The starting design is a nanobody modelled against an esterase family protein from Bacteroidota. All structures and binding outcomes described here are computed rather than measured.

The target sequence is: MYYQELTRGMAITDEVLTIHSTFLNREVTCSLLVPESLDELNKISLLLLNDGQELENLKLKTTLENLYNNQQIVPVLVAAIHANEERIQEYGVSGTPDFKGRGSKASAYTSFITQELLPKLQELVGLKTFNNIAFAGFSLGGLSALDIVWNNPQMFNKAGAFSGSFWWRSKDLNDGYDEAQDRIMHKMIGQKKHQPGLKFWFQTGTKDETADRNHNGIIDSLDDTVDLIKTLRHKGYDAWKDIQYLEVVNGQHNIETWSKAMPKFLRWAFSK

The starting nanobody is: EVQLVESGGGLVQAGGSLRLSCVASGITFSKFPVAWYRQPPGNERDWVATILGRSTLYADSVKGRFTVSRDNAKNTLYLQMNSLEPEDTATYYCWDANNDIWGQGTLVTVSS

Modelled complex:
């Protein structure tokens, strides 16, 4: 009853947080979507979102308002982190550039998130705690979010990847490429032990791309994502409790598909 | 150039009220998170209240007694302090999270 009134008709305020990052050697713009009445909570749900420059195109504010009006999620503070022209160098897998040297600043981006952004957000909310932190992104931003969550389980609870760039590889296809050894994310997760408390959400579109490296009739983005889910299950993550997978029939590699999938991610991450 | 100036501190009897002000110059408060902190004598700086969006967040020790607000036309952050207790004695600071800037502080002394 009281909870219902807390979310119904809840207004969301847009704010901007600009942080000078010593790790990235630049000003980073972070768009905040702030639900009213966070002060009634001792524990705050937080969504970090890569590609914050796309926030309006995602229609995320409207999506959240609809979910609040239908009482489907708890209040969530959103911090949407803007990329700039360094996106392809700052996203990726920390410490492991791809075969073209892309993602060379991924370690610096992780340090910005963990040592500059999260502490600043904590300062804003004082003694309250972030008890449920999800980090999500799209394409290369999904790879980046998963990498950061996987390697910082003490700080994060959930990763969300929409059309994640899990093709990210250490060798070109023509250079002795081995699917089992050269997909960087699959290898990294395969080499680490189960980290209790992490949960994962994945989305693919059946028209996300046309490539089919192994000629099995399934496009690479679906194959790469399903293989990553298998890797996580082998690490001991429960397909029922710990992993959610959404395959969007006719979904494409675009904002429209991701925006339509977003309500399902938000319900999974932030339902009661 | 960017400057925060607190005012409104002073000596007050327990049970009394004060209204603190923080006037900003060189920045505009209306789109940024802003906060009040306090430093009791001989102690660390403690968080008091934050305006984040339209939400107002309070430390448990001041909830129900203190009210934070902002006046965008005057570029001013306020802290209304009611039912003051001797434990509220501190230097009060405003903080601009976006620029990571603190004011010089205003002393509040609550006598029993």
């Amino acid at each position: 009853m009281y909870y219902q009134e807390l979310t119904r008709g809840m207004a969301i305020t847009d704010e901007v947080l600009t942080i000078h990052s010593t790790f990235l050697n630049r000003e980073v713009t972070c768009s905040l979507l702030v639900p009213e009445s966070l002060d009634e909570l001792n524990k705050i749900s937080l969504l970090l979102l890569n590609d914050g420059q796309e926030l309006e195109n995602l229609k995320l504010k409207t999506t959240l308002e609809n979910l609040y009006n239908n009482q489907q999620i708890v209040p969530v503070l959103v911090a949407a982190i803007h990329a700039n022209e360094e996106r392809i160098q700052e996203y990726g897998v920390s410490g492991t550039p791809d075969f073209k040297g892309r993602g060379s600043k991924a370690s610096a981006y992780t340090s910005f998130i963990t040592q500059e952004l999260l502490p600043k957000l904590q300062e804003l909310v004082g003694l309250k705690t972030f008890n449920n932190i999800a980090f999500a992104g799209f394409s290369l931003g999904g790879l980046s979010a998963l990498d950061i969550v996987w390697n910082n389980p003490q700080m994060f609870n959930k990763a969300g990847a929409f059309s994640g760039s899990f093709w990210w590889r250490s060798k070109d296809l023509n250079d002795g490429y081995d699917e089992a050894q050269d997909r960087i994310m699959h290898k990294m997760i395969g080499q680490k032990k189960h980290q209790p408390g992490l949960k994962f959400w994945f989305q693919t579109g059946t028209k996300d791309e046309t490539a089919d490296r192994n000629h099995n009739g399934i496009i690479d983005s679906l194959d790469d994502t399903v293989d990553l889910i298998k890797t996580l299950r082998h690490k001991g993550y429960d397909a029922w409790k710990d992993i959610q997978y959404l395959e969007v029939v006719n979904g494409q590699h675009n904002i429209e598909t991701w925006s339509k999938a977003m309500p399902k991610f938000l319900r999974w991450a932030f339902s009661k | 150039e960017v400057q925060l100036v607190e005012s409104g501190g002073g000596l007050v009897q327990a049970g009394g009220s004060l209204r603190l002000s923080c006037v900003a110059s060189g920045i505009t408060f209306s789109k940024f998170p802003v906060a009040w902190y306090r430093q009791p004598p001989g102690n660390e700086r403690d968080w008091v209240a934050t305006i984040l969006g339209r939400s107002t967040l309070y430390a448990d020790s001041v909830k129900g007694r203190f009210t934070v607000s902002r006046d965008n036309a005057k570029n001013t952050l306020y802290l209304q302090m009611n039912s003051l207790e001797p434990e509220d004695t501190a230097t009060y600071y405003c903080w601009d999270a976006n620029n990571d800037i603190w004011g010089q502080g205003t002393l509040v002394t609550v006598s029993s």

Residues are numbered sequentially along each chain, not by an antibody scheme. The binder's CDR2 lies over the target's Val34 and the loop that follows it, while CDR3 rests on a target helix bearing Lys120, Glu123 and Leu124. All three CDRs form hydrogen bonds with the target strand that runs from Thr13 to Thr18.

The first step puts leucine in place of Ser55, in CDR2, and the variant ranks far higher than the start. The serine hydrogen-bonds to the target backbone at Pro35 and Leu38, whereas the leucine lies against Val34, Glu36, Ser37 and Leu38. Nearby, the binder's Leu52 gains contact with target Glu15 and Leu124, and its Lys63 no longer sits near the like charge of target Lys128. Covering this partly hydrophobic patch appears to be worth more than the serine's bonds. The variant becomes the working design.

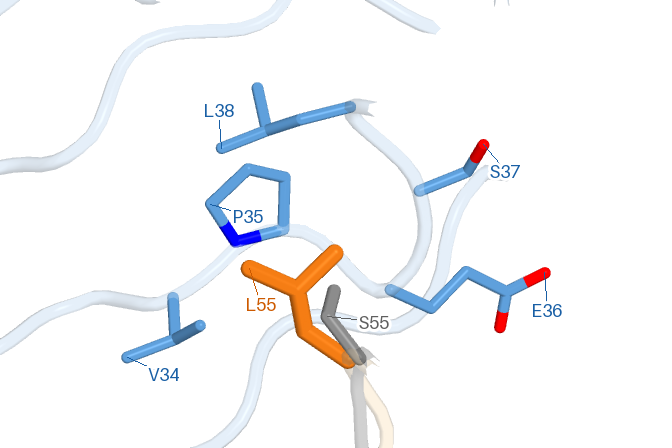
Leucine (orange) in place of Ser55 (gray), with target residues Val34 to Leu38 in blue. Dashes in these pictures mark polar contacts in a single prediction; only those that persist from model to model count as bonds in the text.

Asparagine in place of Thr56, the next residue in CDR2, is predicted to be harmless but brings no gain. Neither side chain keeps a lasting contact with the target, which probably explains why one small polar residue serves as well as another. The working design retains threonine.

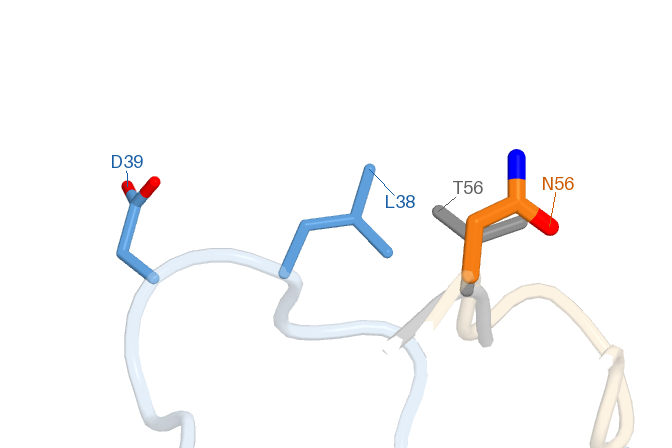
Asparagine in place of Thr56, with target Leu38 and Asp39.

With leucine in place of Trp95, in CDR3, the design ranks lower. The broad indole ring covers Lys120, Glu123 and Leu124 on the target helix, while leucine only grazes Glu123. A hydrophobic side chain seems insufficient here without the ring's reach, and tryptophan stays.

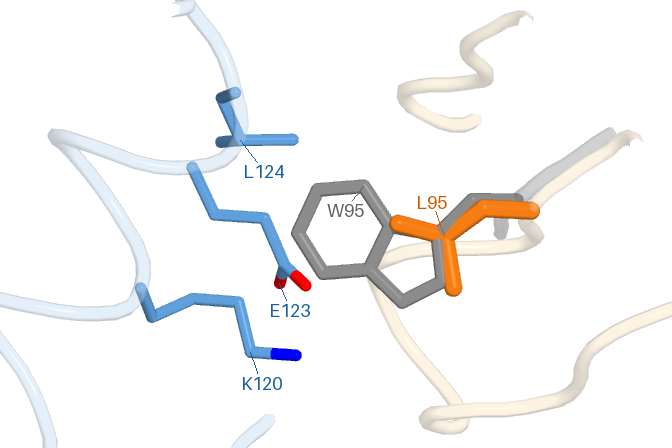
Leucine in place of Trp95, with target Lys120, Glu123 and Leu124.

Asparagine in place of Leu57, in CDR2, makes the design far less likely to bind, by the model. The leucine rests on target Val125, and the variant cannot be placed on the target with confidence. An amide of similar size is presumably a poor partner for valine, which offers its polar atoms no side-chain hydrogen bond. The edit is dropped.

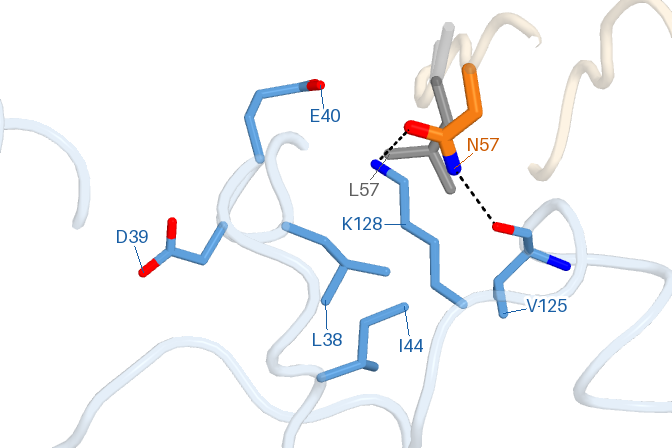
Asparagine in place of Leu57, with target residues including Leu38, Val125 and Lys128.

The next step, serine in place of Asn98 in CDR3, ranks higher. The asparagine touches target Leu17 and Thr18 and hydrogen-bonds to the Thr18 backbone. Serine keeps the bond and the contact with Thr18 but lets go of Leu17, while the binder's Arg54 comes to lie against target Thr13. These small differences do not clearly explain the gain. Ser98 joins the working design.

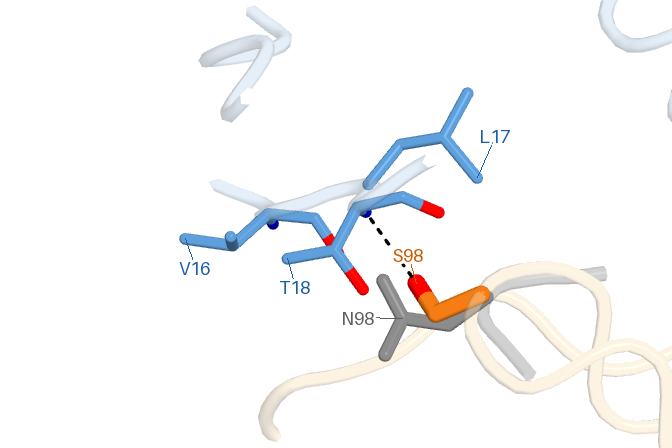
Serine in place of Asn98, with target Val16, Leu17 and Thr18.

Tyrosine in place of Leu55 is predicted to be very harmful. The leucine's fit against target Val34 and the adjoining loop gives way to a complex with no reliable arrangement. The longer, rigid ring may be too much for this site, and leucine is retained.

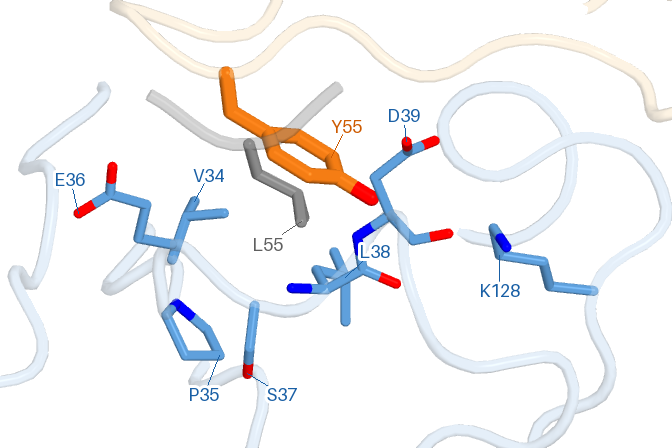
Tyrosine in place of Leu55, with target Val34 to Asp39 and Lys128.

With tryptophan in place of Ala97, in CDR3, the design ranks far lower. Alanine bonds through its backbone to target Lys120. Tryptophan preserves that bond, adds another to the Lys120 backbone, and presses against target Leu17, Ile19, Lys120 and Leu124. In CDR2, however, Gly53 loses its bond to target Glu15, Arg54 leaves target Thr13, and Leu55 leaves target Glu36. Bulk under one loop seems to loosen the other, so alanine stays.

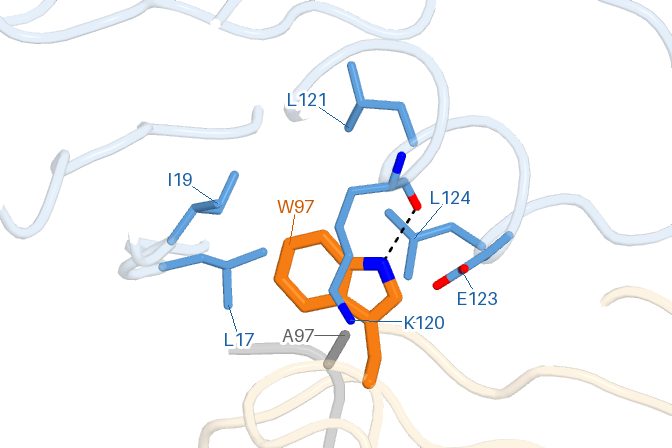
Tryptophan in place of Ala97, with target residues including Leu17, Ile19, Lys120 and Leu124.

Leucine in place of Pro33, in CDR1, is predicted to be helpful. Proline touches only Leu124 on the target helix, whereas leucine also reaches Glu15 and Leu17 on the strand. The binder's Arg54 loses contact with target Thr13, but a nonpolar bridge between helix and strand plausibly outweighs that loss. Leu33 is carried forward with Leu55 and Ser98.

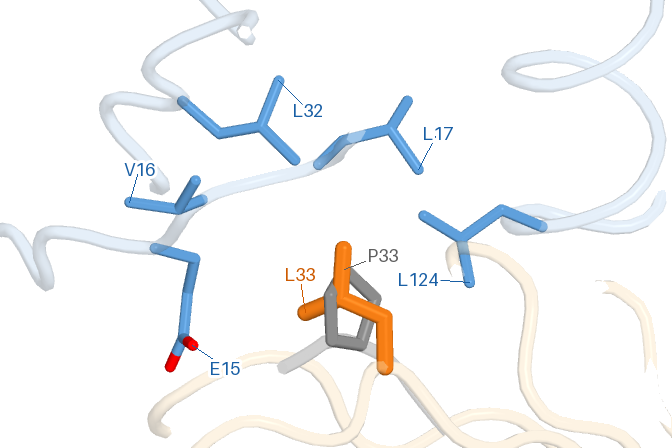
Leucine in place of Pro33, with target residues including Glu15, Leu17 and Leu124.

Putting tyrosine in place of Thr50, in CDR2, leaves the design far less likely to bind, by the model. Threonine both touches target Leu124 and hydrogen-bonds to its backbone, while the tyrosine variant has no well-defined placement. Tyrosine carries its hydroxyl much farther from the main chain and probably cannot reproduce this close fit. The edit is discarded.

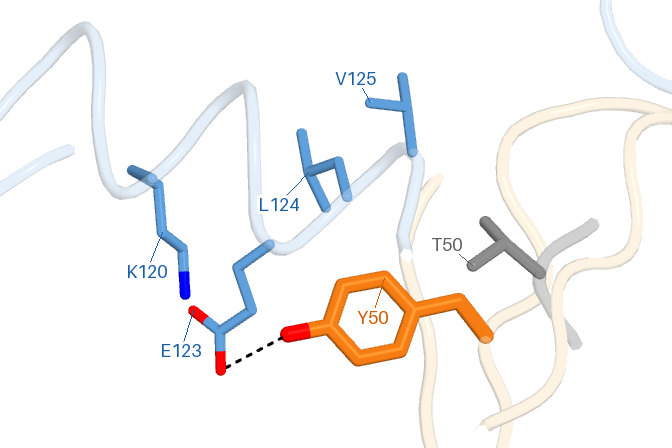
Tyrosine in place of Thr50, with target Lys120 and Glu123 to Val125.

Isoleucine in place of Asp100, in CDR3, ranks lower than the working design. The aspartate forms a salt bridge with target Lys120, which isoleucine merely brushes. Losing the charge pair is the likely cost, even though the binder's Arg54 regains contact with target Thr13. Aspartate is kept.

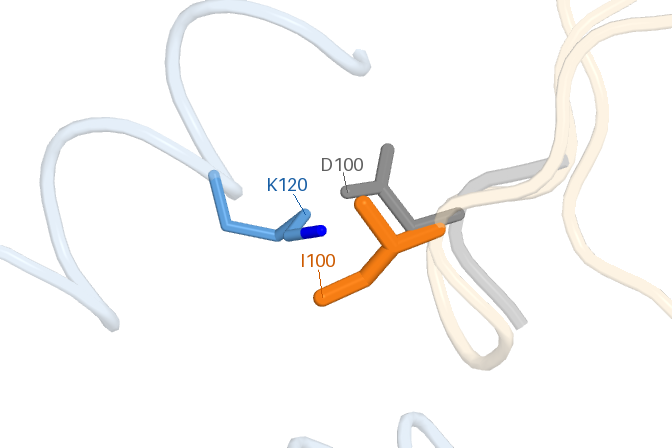
Isoleucine in place of Asp100, with target Lys120.

A step with proline in place of Ser98 is predicted to be very harmful. Proline touches target Leu17 but gives up the serine's hydrogen bond to the Thr18 backbone, and the binder's Leu55 slips off target Val34. Proline cannot donate a hydrogen bond and also restricts the loop's shape, either of which could account for the result. Serine remains.

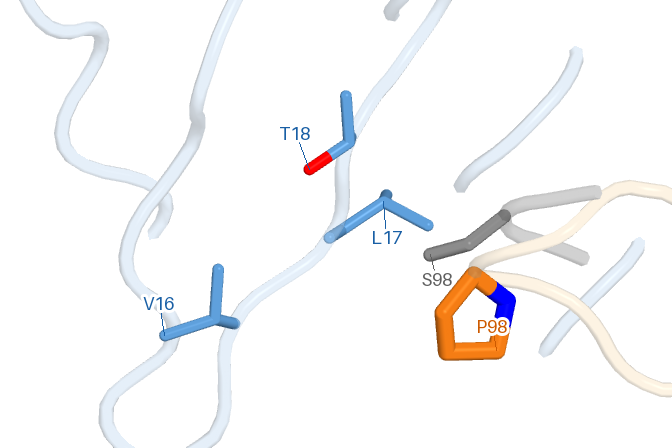
Proline in place of Ser98, with target Val16, Leu17 and Thr18.

Arginine in place of Gly53, in CDR2, ranks far lower. It retains glycine's backbone hydrogen bond to target Glu15 and adds a salt bridge to that residue and a bond to the backbone of target Asp14. The framework's Glu44 also pairs with target Lys128. Yet the binder's Leu52, Arg54 and Leu55 lose contact with target Leu124, Glu36 and Val34, respectively. The new polar contacts apparently cannot repay the disturbed seating of CDR2, and glycine stays.

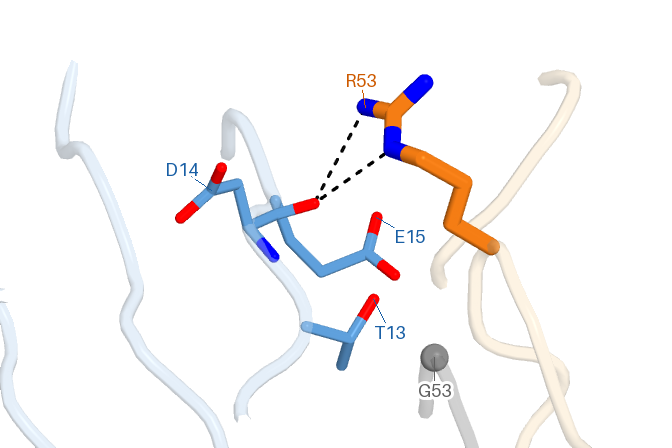
Arginine in place of Gly53, with target Thr13, Asp14 and Glu15.

By the model, a design with aspartate in place of Ala97 is far less likely to bind. Alanine's backbone bond to target Lys120 might suggest room for a charge pair, but the variant finds no dependable position on the target. One possible reason is that the carboxylate would be buried near target Leu17 and Leu124. The working design is unchanged.

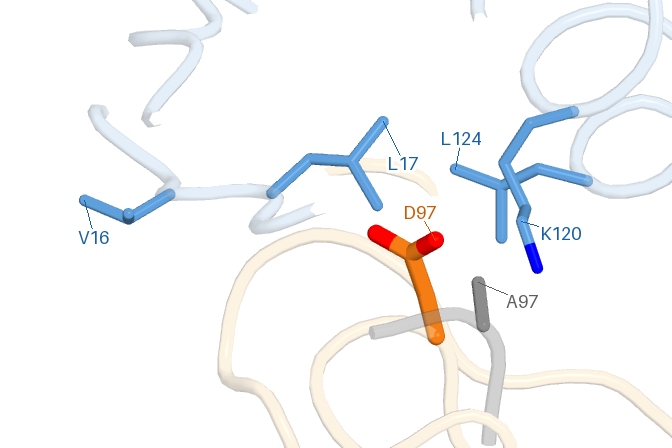
Aspartate in place of Ala97, laid onto the earlier design's pose, with target Val16, Leu17, Lys120 and Leu124.

Tryptophan in place of Leu55 ranks far lower. The ring keeps contact with target Val34 and reaches Ile44, but abandons the loop residues Glu36, Ser37 and Leu38. The binder's Tyr58 gains a backbone bond to target Asp39, while its Lys63 again approaches the positive charge of target Lys128. Together with the tyrosine result, this suggests a site suited to a medium aliphatic side chain, and leucine is kept.

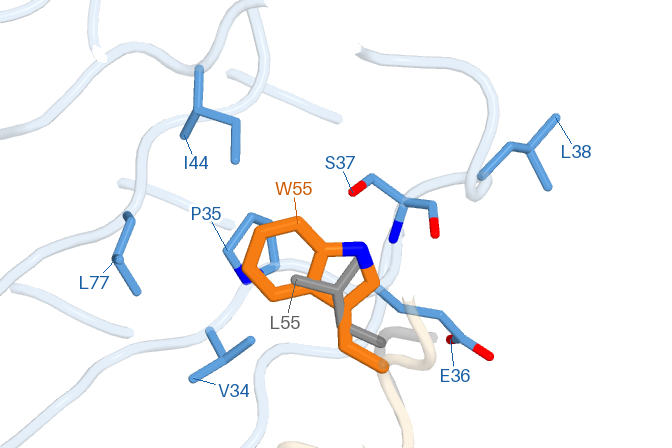
Tryptophan in place of Leu55, with target Val34 to Leu38, Ile44 and Leu77.

Restoring asparagine in place of Ser98 leaves the ranking about the same. Like serine, it bonds to the backbone of target Thr18, and it also bonds to the Val16 backbone and touches Leu17. Serine's earlier advantage is not seen now that the binder carries Leu33, so the preference may depend on context. Serine stays in the working design.

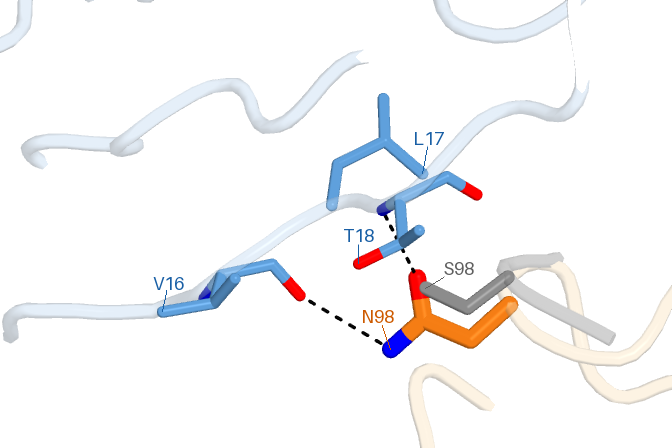
Asparagine in place of Ser98, with target Val16, Leu17 and Thr18.

Asparagine in place of Gly53 is predicted to be very harmful. Where glycine bonds to target Glu15 through its backbone, asparagine engages that residue with its side chain, and the binder shifts. Its Lys63 gains a salt bridge with target Asp39, but Leu33 leaves target Glu15, Leu52 leaves target Val34, and the framework's Tyr37 loses a bond to the backbone of target Glu123. As with arginine, the loop seems to need glycine's small size or flexibility, and the edit is dropped.

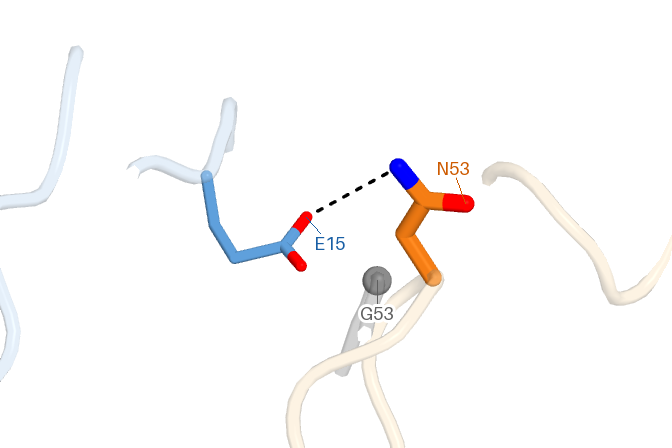
Asparagine in place of Gly53, with the old binder laid onto the new pose and target Glu15 shown.

The best design overall has leucine in place of Pro33, leucine in place of Ser55 and serine in place of Asn98. It ranks far higher than the start, and its interface is predicted with confidence.

Its sequence is: EVQLVESGGGLVQAGGSLRLSCVASGITFSKFLVAWYRQPPGNERDWVATILGRLTLYADSVKGRFTVSRDNAKNTLYLQMNSLEPEDTATYYCWDASNDIWGQGTLVTVSS

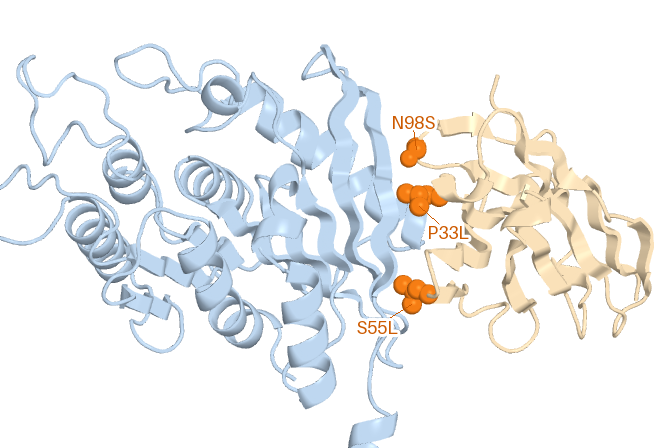
The final complex, with the target pale blue, the binder pale orange and the side chains that differ from the start as orange spheres.

Against this target, the predictions favor medium aliphatic side chains over the exposed hydrophobic residues: the binder's Leu55 on target Val34 and the adjoining loop, Leu33 between target Leu17 and Leu124, and Leu57 on target Val125. Along the target helix, they favor the broad ring of the binder's Trp95, the short hydroxyl side chain of Thr50 and the negative charge of Asp100 opposite target Lys120. Binder position 98 fares best with a small hydrogen-bond donor, serine or asparagine, facing the backbone of target Thr18. The predictions disfavor aromatic rings at binder positions 50 and 55, a polar amide at 57, proline at 98, and larger residues at Gly53 or Ala97, where new local contacts can come at the expense of the fit elsewhere.